# Side-chain swaps in a nanobody against a PLAT domain protein

The target is a PLAT domain-containing protein from Bacteroidota, possibly one domain of it: MKTIQILLALSLMMIAQACETEIPETDVDPPTFSIKITGDGFNETFDQDTDFDSFELNLREGSEYTFLISGGDTGGLKRFEVYFAPDHIQMNPNLSGNWVHTSLSTLTDMLYWTGNASSPLTGTLLNGTFVAEGDSVSSPITFYLTDYGGSEGSSNVTSASLNVYSGDHATEIKYF

The starting nanobody, numbered sequentially along its chain: EVQLVESGGGLVQAGGSLRLSCVASGIPMPKHMLAWYRQPPGNERDWVATIFKSAEFYADSVKGRFTVSRDNAKNTLYLQMNSLEPEDTATYYCWDRPAEIWGQGTLVTVSS

Predicted starting complex, target first:
Amino acid sequence: MKTIQILLALSLMMIAQACETEIPETDVDPPTFSIKITGDGFNETFDQDTDFDSFELNLREGSEYTFLISGGDTGGLKRFEVYFAPDHIQMNPNLSGNWVHTSLSTLTDMLYWTGNASSPLTGTLLNGTFVAEGDSVSSPITFYLTDYGGSEGSSNVTSASLNVYSGDHATEIKYF
Amino acid sequence: EVQLVESGGGLVQAGGSLRLSCVASGIPMPKHMLAWYRQPPGNERDWVATIFKSAEFYADSVKGRFTVSRDNAKNTLYLQMNSLEPEDTATYYCWDRPAEIWGQGTLVTVSS
Repeated sequence: MKTIQILLALSLMMIAQACETEIPETDVDPPTFSIKITGDGFNETFDQDTDFDSFELNLREGSEYTFLISGGDTGGLKRFEVYFAPDHIQMNPNLSGNWVHTSLSTLTDMLYWTGNASSPLTGTLLNGTFVAEGDSVSSPITFYLTDYGGSEGSSNVTSASLNVYSGDHATEIKYF
Repeated sequence: EVQLVESGGGLVQAGGSLRLSCVASGIPMPKHMLAWYRQPPGNERDWVATIFKSAEFYADSVKGRFTVSRDNAKNTLYLQMNSLEPEDTATYYCWDRPAEIWGQGTLVTVSS
């Protein structure tokens, strides 16, 4: 089931790169997202339905991980933001399309994607790698997405914070 | 309707402390990304701090001196400002990201 869901998500991302839409009159369904993280024998996907408050993701310091981030909204995706600490998550994104990597401060970077209301898209994706740095370091990765909310409504929001703990340990999900 | 009201500004000596409050209405605060900005006299509005769930983000100029927090039961965003410097003089605004709404601002003046 997870393998099939991963393949379907990748297929949707390919279709979403080609899929233009129109903003509907009403849209009350919030955006969806996923992040797949692979490396150090670990392979898991997290999404908007994940209970992020129930666990932390342990990362082995010095290890390199591959990520695939996707976002979607059938009524048009307006904005997708990813916040992280660059000292502890040394990000190497394959920036393309409207994705931008910017520094908010020496302690916080953001990857962001912005839609175009005149030519709305139902999704976007971003892949790349990152290196986990620091021993016994807590470094959350925060996701924030909005849609257009339809032509008559307000934007819907999807947001989440993945608790990351880096150190001299195996890469694994540690439930509280 | 969303409404944000800042308070707690005033005149303070360099090295002193202030705590700003932003009372929100119409916001499901636990789910919203909230921020503090400031506008020094004659200058553009600058980002200060952001809070979302357990994550806190700070501008370099305030890191270690300012702390953002929230009380979901009181629907209030806070900014604790310590070790204030004259360069911190500004009107401070709270911002609700999803609604794209600003408060009216509260003036902080730090005297040397």

All structures here, and all gains, losses and ties, are computed rather than measured.

## 1. F52→T

The nanobody's F52, in CDR2, rests against target T142, S159 and A160. What does a small, polar threonine do here?

Result: Predicted affinity falls sharply, and the model finds no reliable binding arrangement. Threonine probably covers too little of these strands.

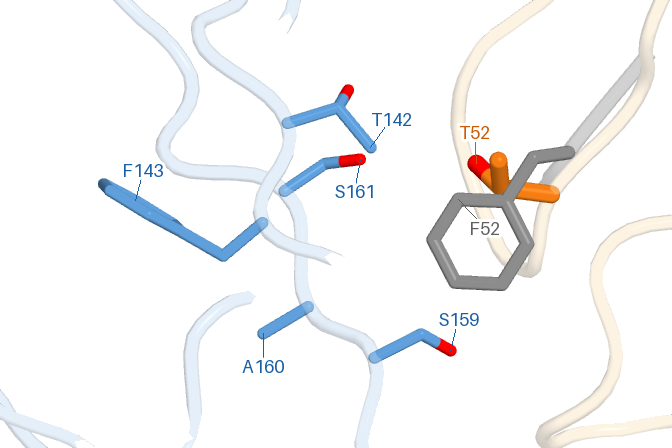
F52→T near target T142, S159 and A160, with the old side chain gray, the new one orange and target residues blue. In every panel, a dashed line is a polar contact in that particular model; the text goes by what most predictions agree on, which may be fewer bonds.

## 2. F52→P and Y58→A

In the starting CDR2, F52 covers target T142, S159 and A160, while Y58 makes a backbone hydrogen bond to target S105. How do proline and alanine compare?

Result: The variant is much less likely to bind, by the model, and cannot be placed with confidence. Lost rings or a backbone constrained by proline could be responsible.

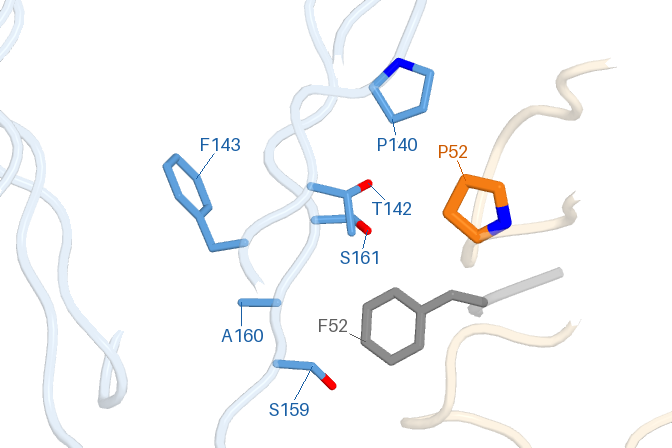
F52→P beside target P140, T142, S159 and A160.

## 3. R97→Y

R97, in CDR3, forms a salt bridge with target E81, hydrogen-bonds to Y83 and touches Y144, but lies near the target's positive R79. What follows from a neutral tyrosine?

Result: The variant is predicted to bind more weakly, and its placement is uncertain. Losing the salt bridge probably outweighs any relief from repulsion.

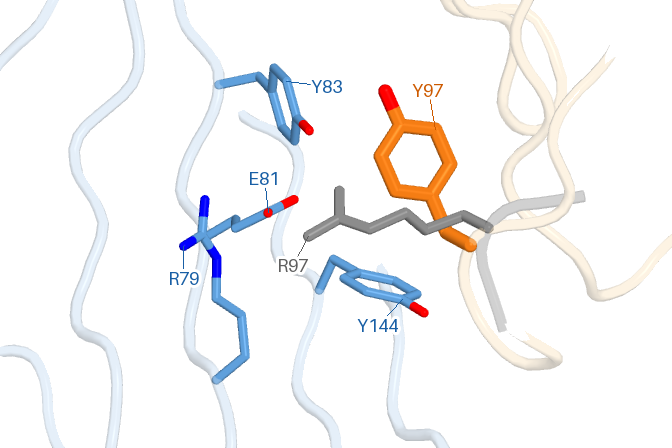
R97→Y among target R79, E81, Y83 and Y144.

## 4. F57→Y and R97→K

F57, in CDR2, contacts target Y83 and T108, while R97 pairs with target E81 near R79. What happens with an added hydroxyl and a smaller positive group?

Result: A large predicted gain makes this the best design so far, and both swaps carry forward. Y57 keeps its packing, reaches target T142 and hydrogen-bonds to it. K97 retains target E81 and Y144, losing both the Y83 hydrogen bond and the close approach to R79. Reduced repulsion or the new bond may help; this variant cannot separate them.

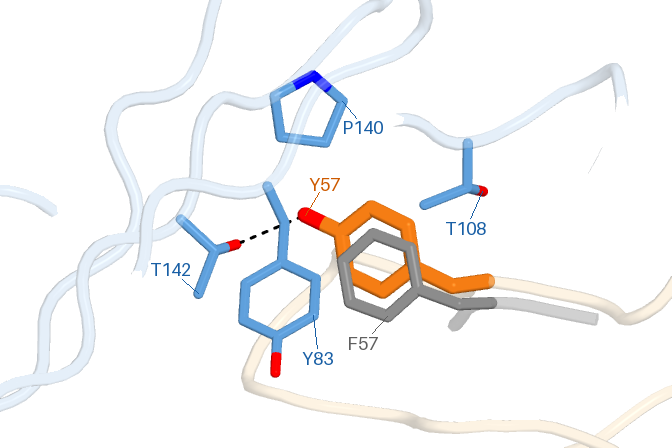
F57→Y with target Y83, T108 and T142.

## 5. K97→R and P98→F

In CDR3, K97 engages target E81 and Y144, while P98 only grazes target Y144 and V157. How does arginine fare with phenylalanine beside it?

Result: The pair is predicted to destabilize the complex greatly. R97 regains the bond to target Y83 but again approaches R79. F98 leans on target V157, and nanobody M33 loses contact with target Y83. Renewed repulsion, added bulk or both may explain the loss.

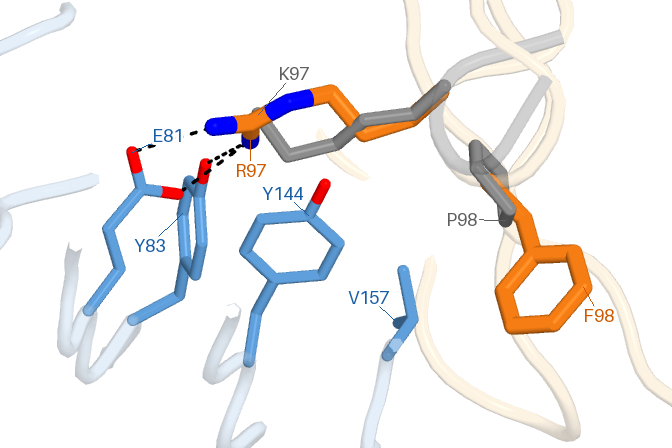
K97→R and P98→F facing target E81, Y83, Y144 and V157.

## 6. F52→L and S54→A

In CDR2, F52 now spans target T142, S159, A160 and S161, and S54 hydrogen-bonds to target N163. What comes of trimming both?

Result: Predicted affinity falls. L52 reaches only target T142 and S159, and A54 makes no lasting contact. These losses apparently outweigh a new backbone hydrogen bond from nanobody K31 to target S159.

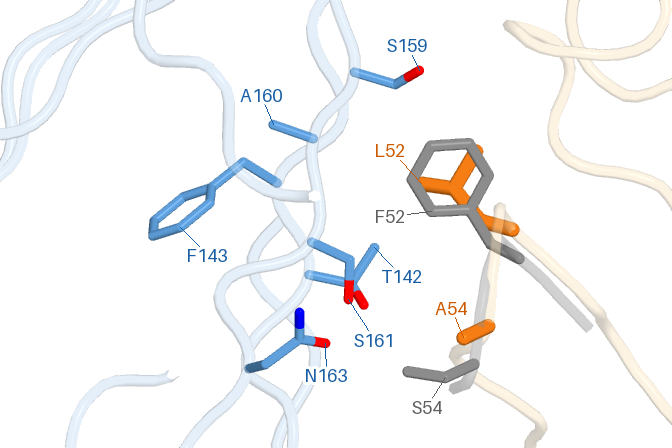
F52→L and S54→A near target T142, S159, S161 and N163.

## 7. K53→Y

The nanobody's K53, in CDR2, touches target S161 and forms a salt bridge with D53 in a target helix. What does tyrosine change?

Result: The variant is predicted to bind far more weakly. Y53 keeps only the contact with target S161, which suggests that the charge pair matters.

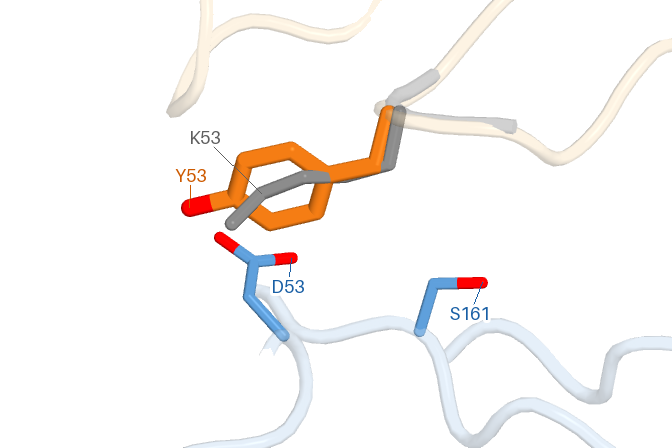
K53→Y beside target D53 and S161.

## 8. P98→D

P98, in CDR3, lightly brushes target Y144 and V157. How does an acidic side chain fit here?

Result: Predicted affinity rises, and D98 joins the best design so far. It sits against both target residues and hydrogen-bonds to Y144 through backbone and side chain. Aspartate offers a backbone NH and a carboxylate, both absent in proline, which plausibly suit the tyrosine hydroxyl.

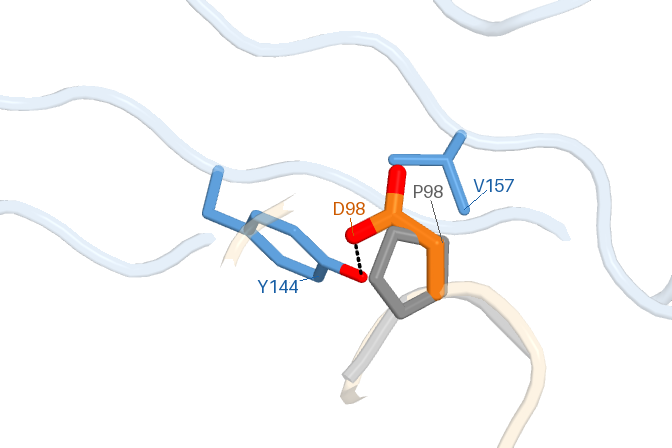
P98→D with target Y144 and V157.

## 9. F52→A and D98→M

F52 covers target T142 and S159 through S161, while D98 bonds to target Y144. What if they become alanine and methionine?

Result: The predicted loss is large. A52 touches only target T142, and M98 keeps its packing without the hydrogen bonds. Nanobody Y57 gains packing against target T142, while K53 leaves target S161. Reduced coverage and lost bonds probably both contribute.

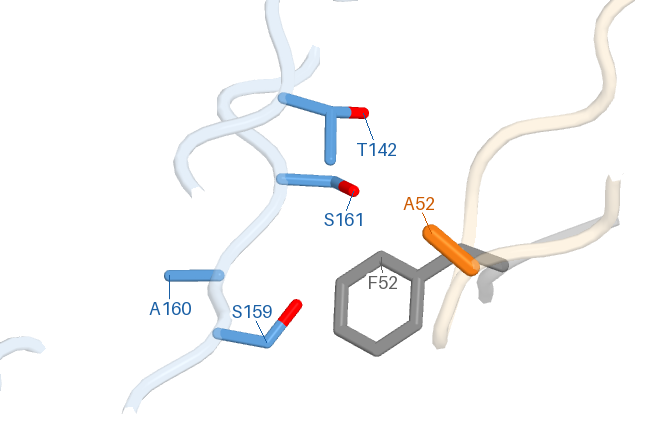
F52→A opposite target T142, S159, A160 and S161.

## 10. F52→D and K97→G

F52 lies across the target strands at T142 and S159, and K97 pairs with target E81. What do aspartate and glycine do?

Result: By the model, binding becomes much less likely, and no dependable complex emerges. Burying a charge at 52 and removing the salt bridge at 97 could each be costly.

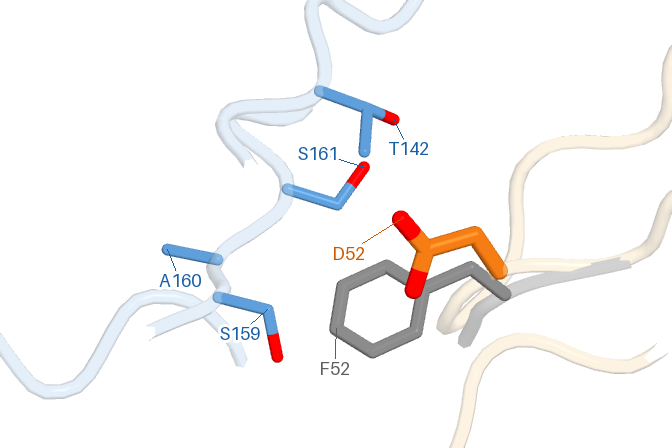
F52→D near target T142 and S159 through S161, with the variant laid onto the earlier design's pose.

## 11. M29→A and A99→T

Neither M29 in CDR1 nor A99 in CDR3 touches the target consistently. What follows from shrinking one and enlarging the other?

Result: The variant is predicted to bind more tightly and becomes the best design so far, keeping both swaps. Neither new residue makes a steady contact, so the contacts do not explain the gain.

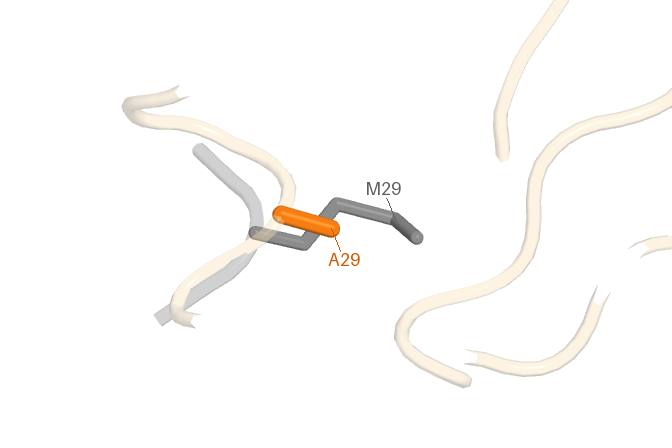
M29→A, with no target residue close enough to draw.

## 12. K97→L

K97 pairs with target E81, lies along target Y144 and makes a backbone hydrogen bond to it. How does an uncharged leucine compare?

Result: Predicted affinity falls steeply. L97 keeps the Y144 contacts but loses the salt bridge. Nanobody D98 loses its bonds to target Y144 and K53 leaves target S161, although M33 gains target T142. Lysine's charge appears to anchor CDR3 and help position its neighbor.

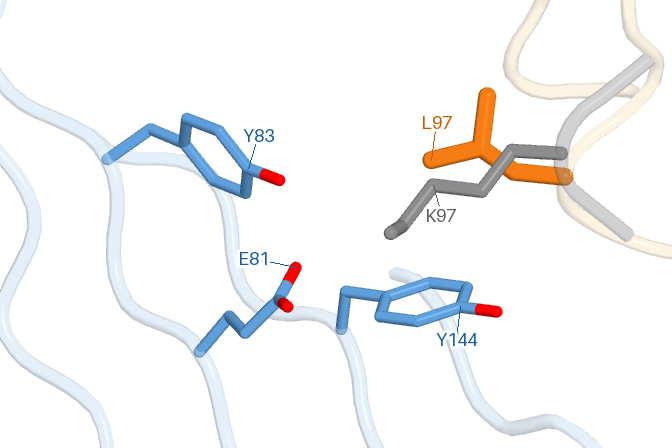
K97→L among target E81, Y83 and Y144.

## 13. Y57→L

Y57, in CDR2, contacts target Y83 and T108 and hydrogen-bonds to T142. What happens without its ring and hydroxyl?

Result: Predicted affinity is about unchanged, and Y57 stays. L57 preserves the packing without the bond; nanobody K53 gains packing against target D53, while framework W47 loses target L104. The bond seems dispensable, hinting that R97→K mattered more in variant 4.

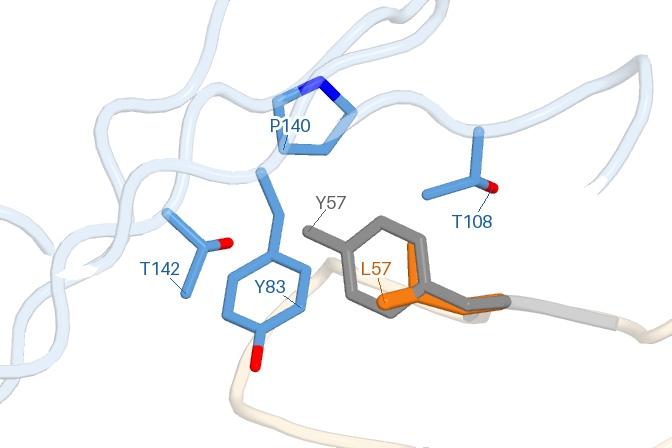
Y57→L beside target Y83, T108 and T142.

## 14. F52→W and D98→S

F52 meets target T142 and S159 through S161, and D98 bonds to target Y144. What comes of a larger ring and a shorter polar group?

Result: This is a large predicted loss, with no trustworthy placement. Tryptophan may crowd the strands, or serine may fail to replace aspartate's bonds.

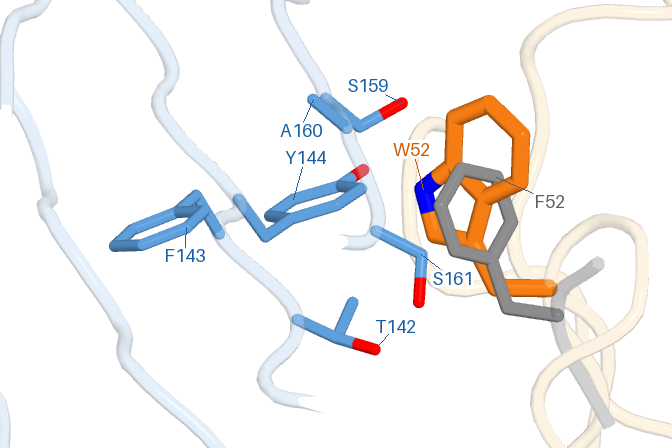
F52→W near target T142, Y144 and S159 through S161.

## 15. S54→R and K97→Y

S54 bonds to target N163, while K97 engages target E81 and Y144. How do two bulkier residues fare?

Result: The swaps are predicted to destabilize the complex strongly. R54 trades target N163 for F176, Y97 lacks the salt bridge, and nanobody D98 loses target Y144 entirely. Extra packing by nanobody M33, K53 and Y57 apparently cannot compensate. The resemblance to variant 12 points toward position 97, though R54 may contribute.

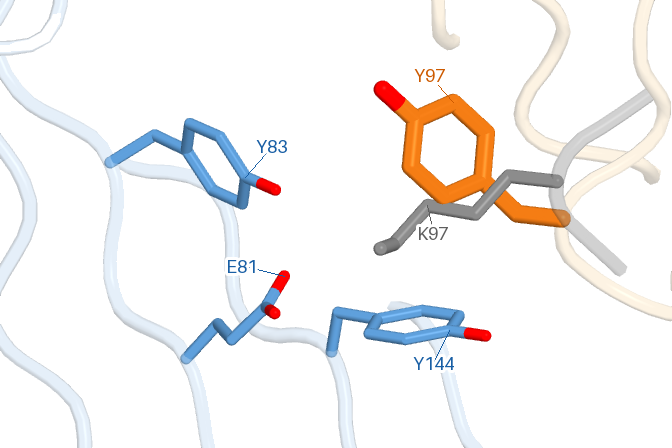
K97→Y facing target E81, Y83 and Y144.

## What this target wants

The best design overall comes from variant 11 and carries M29→A, F57→Y, R97→K, P98→D and A99→T. It is predicted to bind far more tightly than the start, with a confidently modelled interface.

Its sequence: EVQLVESGGGLVQAGGSLRLSCVASGIPAPKHMLAWYRQPPGNERDWVATIFKSAEYYADSVKGRFTVSRDNAKNTLYLQMNSLEPEDTATYYCWDKDTEIWGQGTLVTVSS

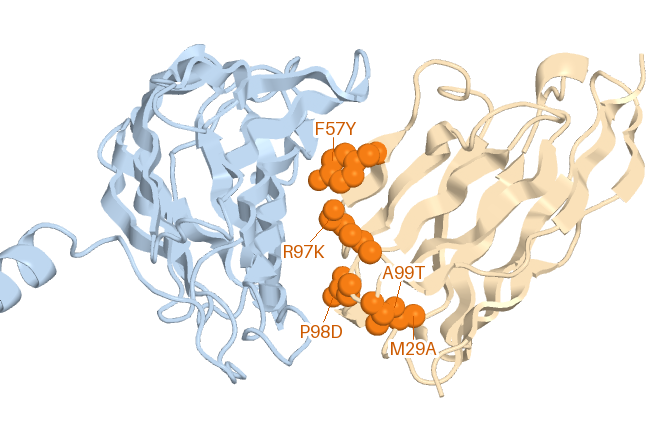
The final complex, with the target pale blue, the nanobody pale orange and side chains that differ from the start as orange spheres.

In CDR2, the predictions favor phenylalanine at 52, lying across target T142 and S159 through S161. Every variant replacing it fares worse, although only threonine is tested alone. They also favor lysine at 53, paired with target D53, and more tentatively serine at 54, bonded to target N163. Position 57 accepts tyrosine or leucine against target Y83 and T108.

In CDR3, they favor lysine at 97, reaching target E81 while staying clear of R79, and aspartate at 98, bonded to target Y144. Nanobody A29 and T99 are favored together for unexplained reasons. Nanobody M33, W47, A55, Y58, D60 and K63 complete the interface, but none is tested alone.

The predictions argue against resizing the ring at 52, removing the positive charge at 53 or 97, and giving up the hydrogen bonds at 98.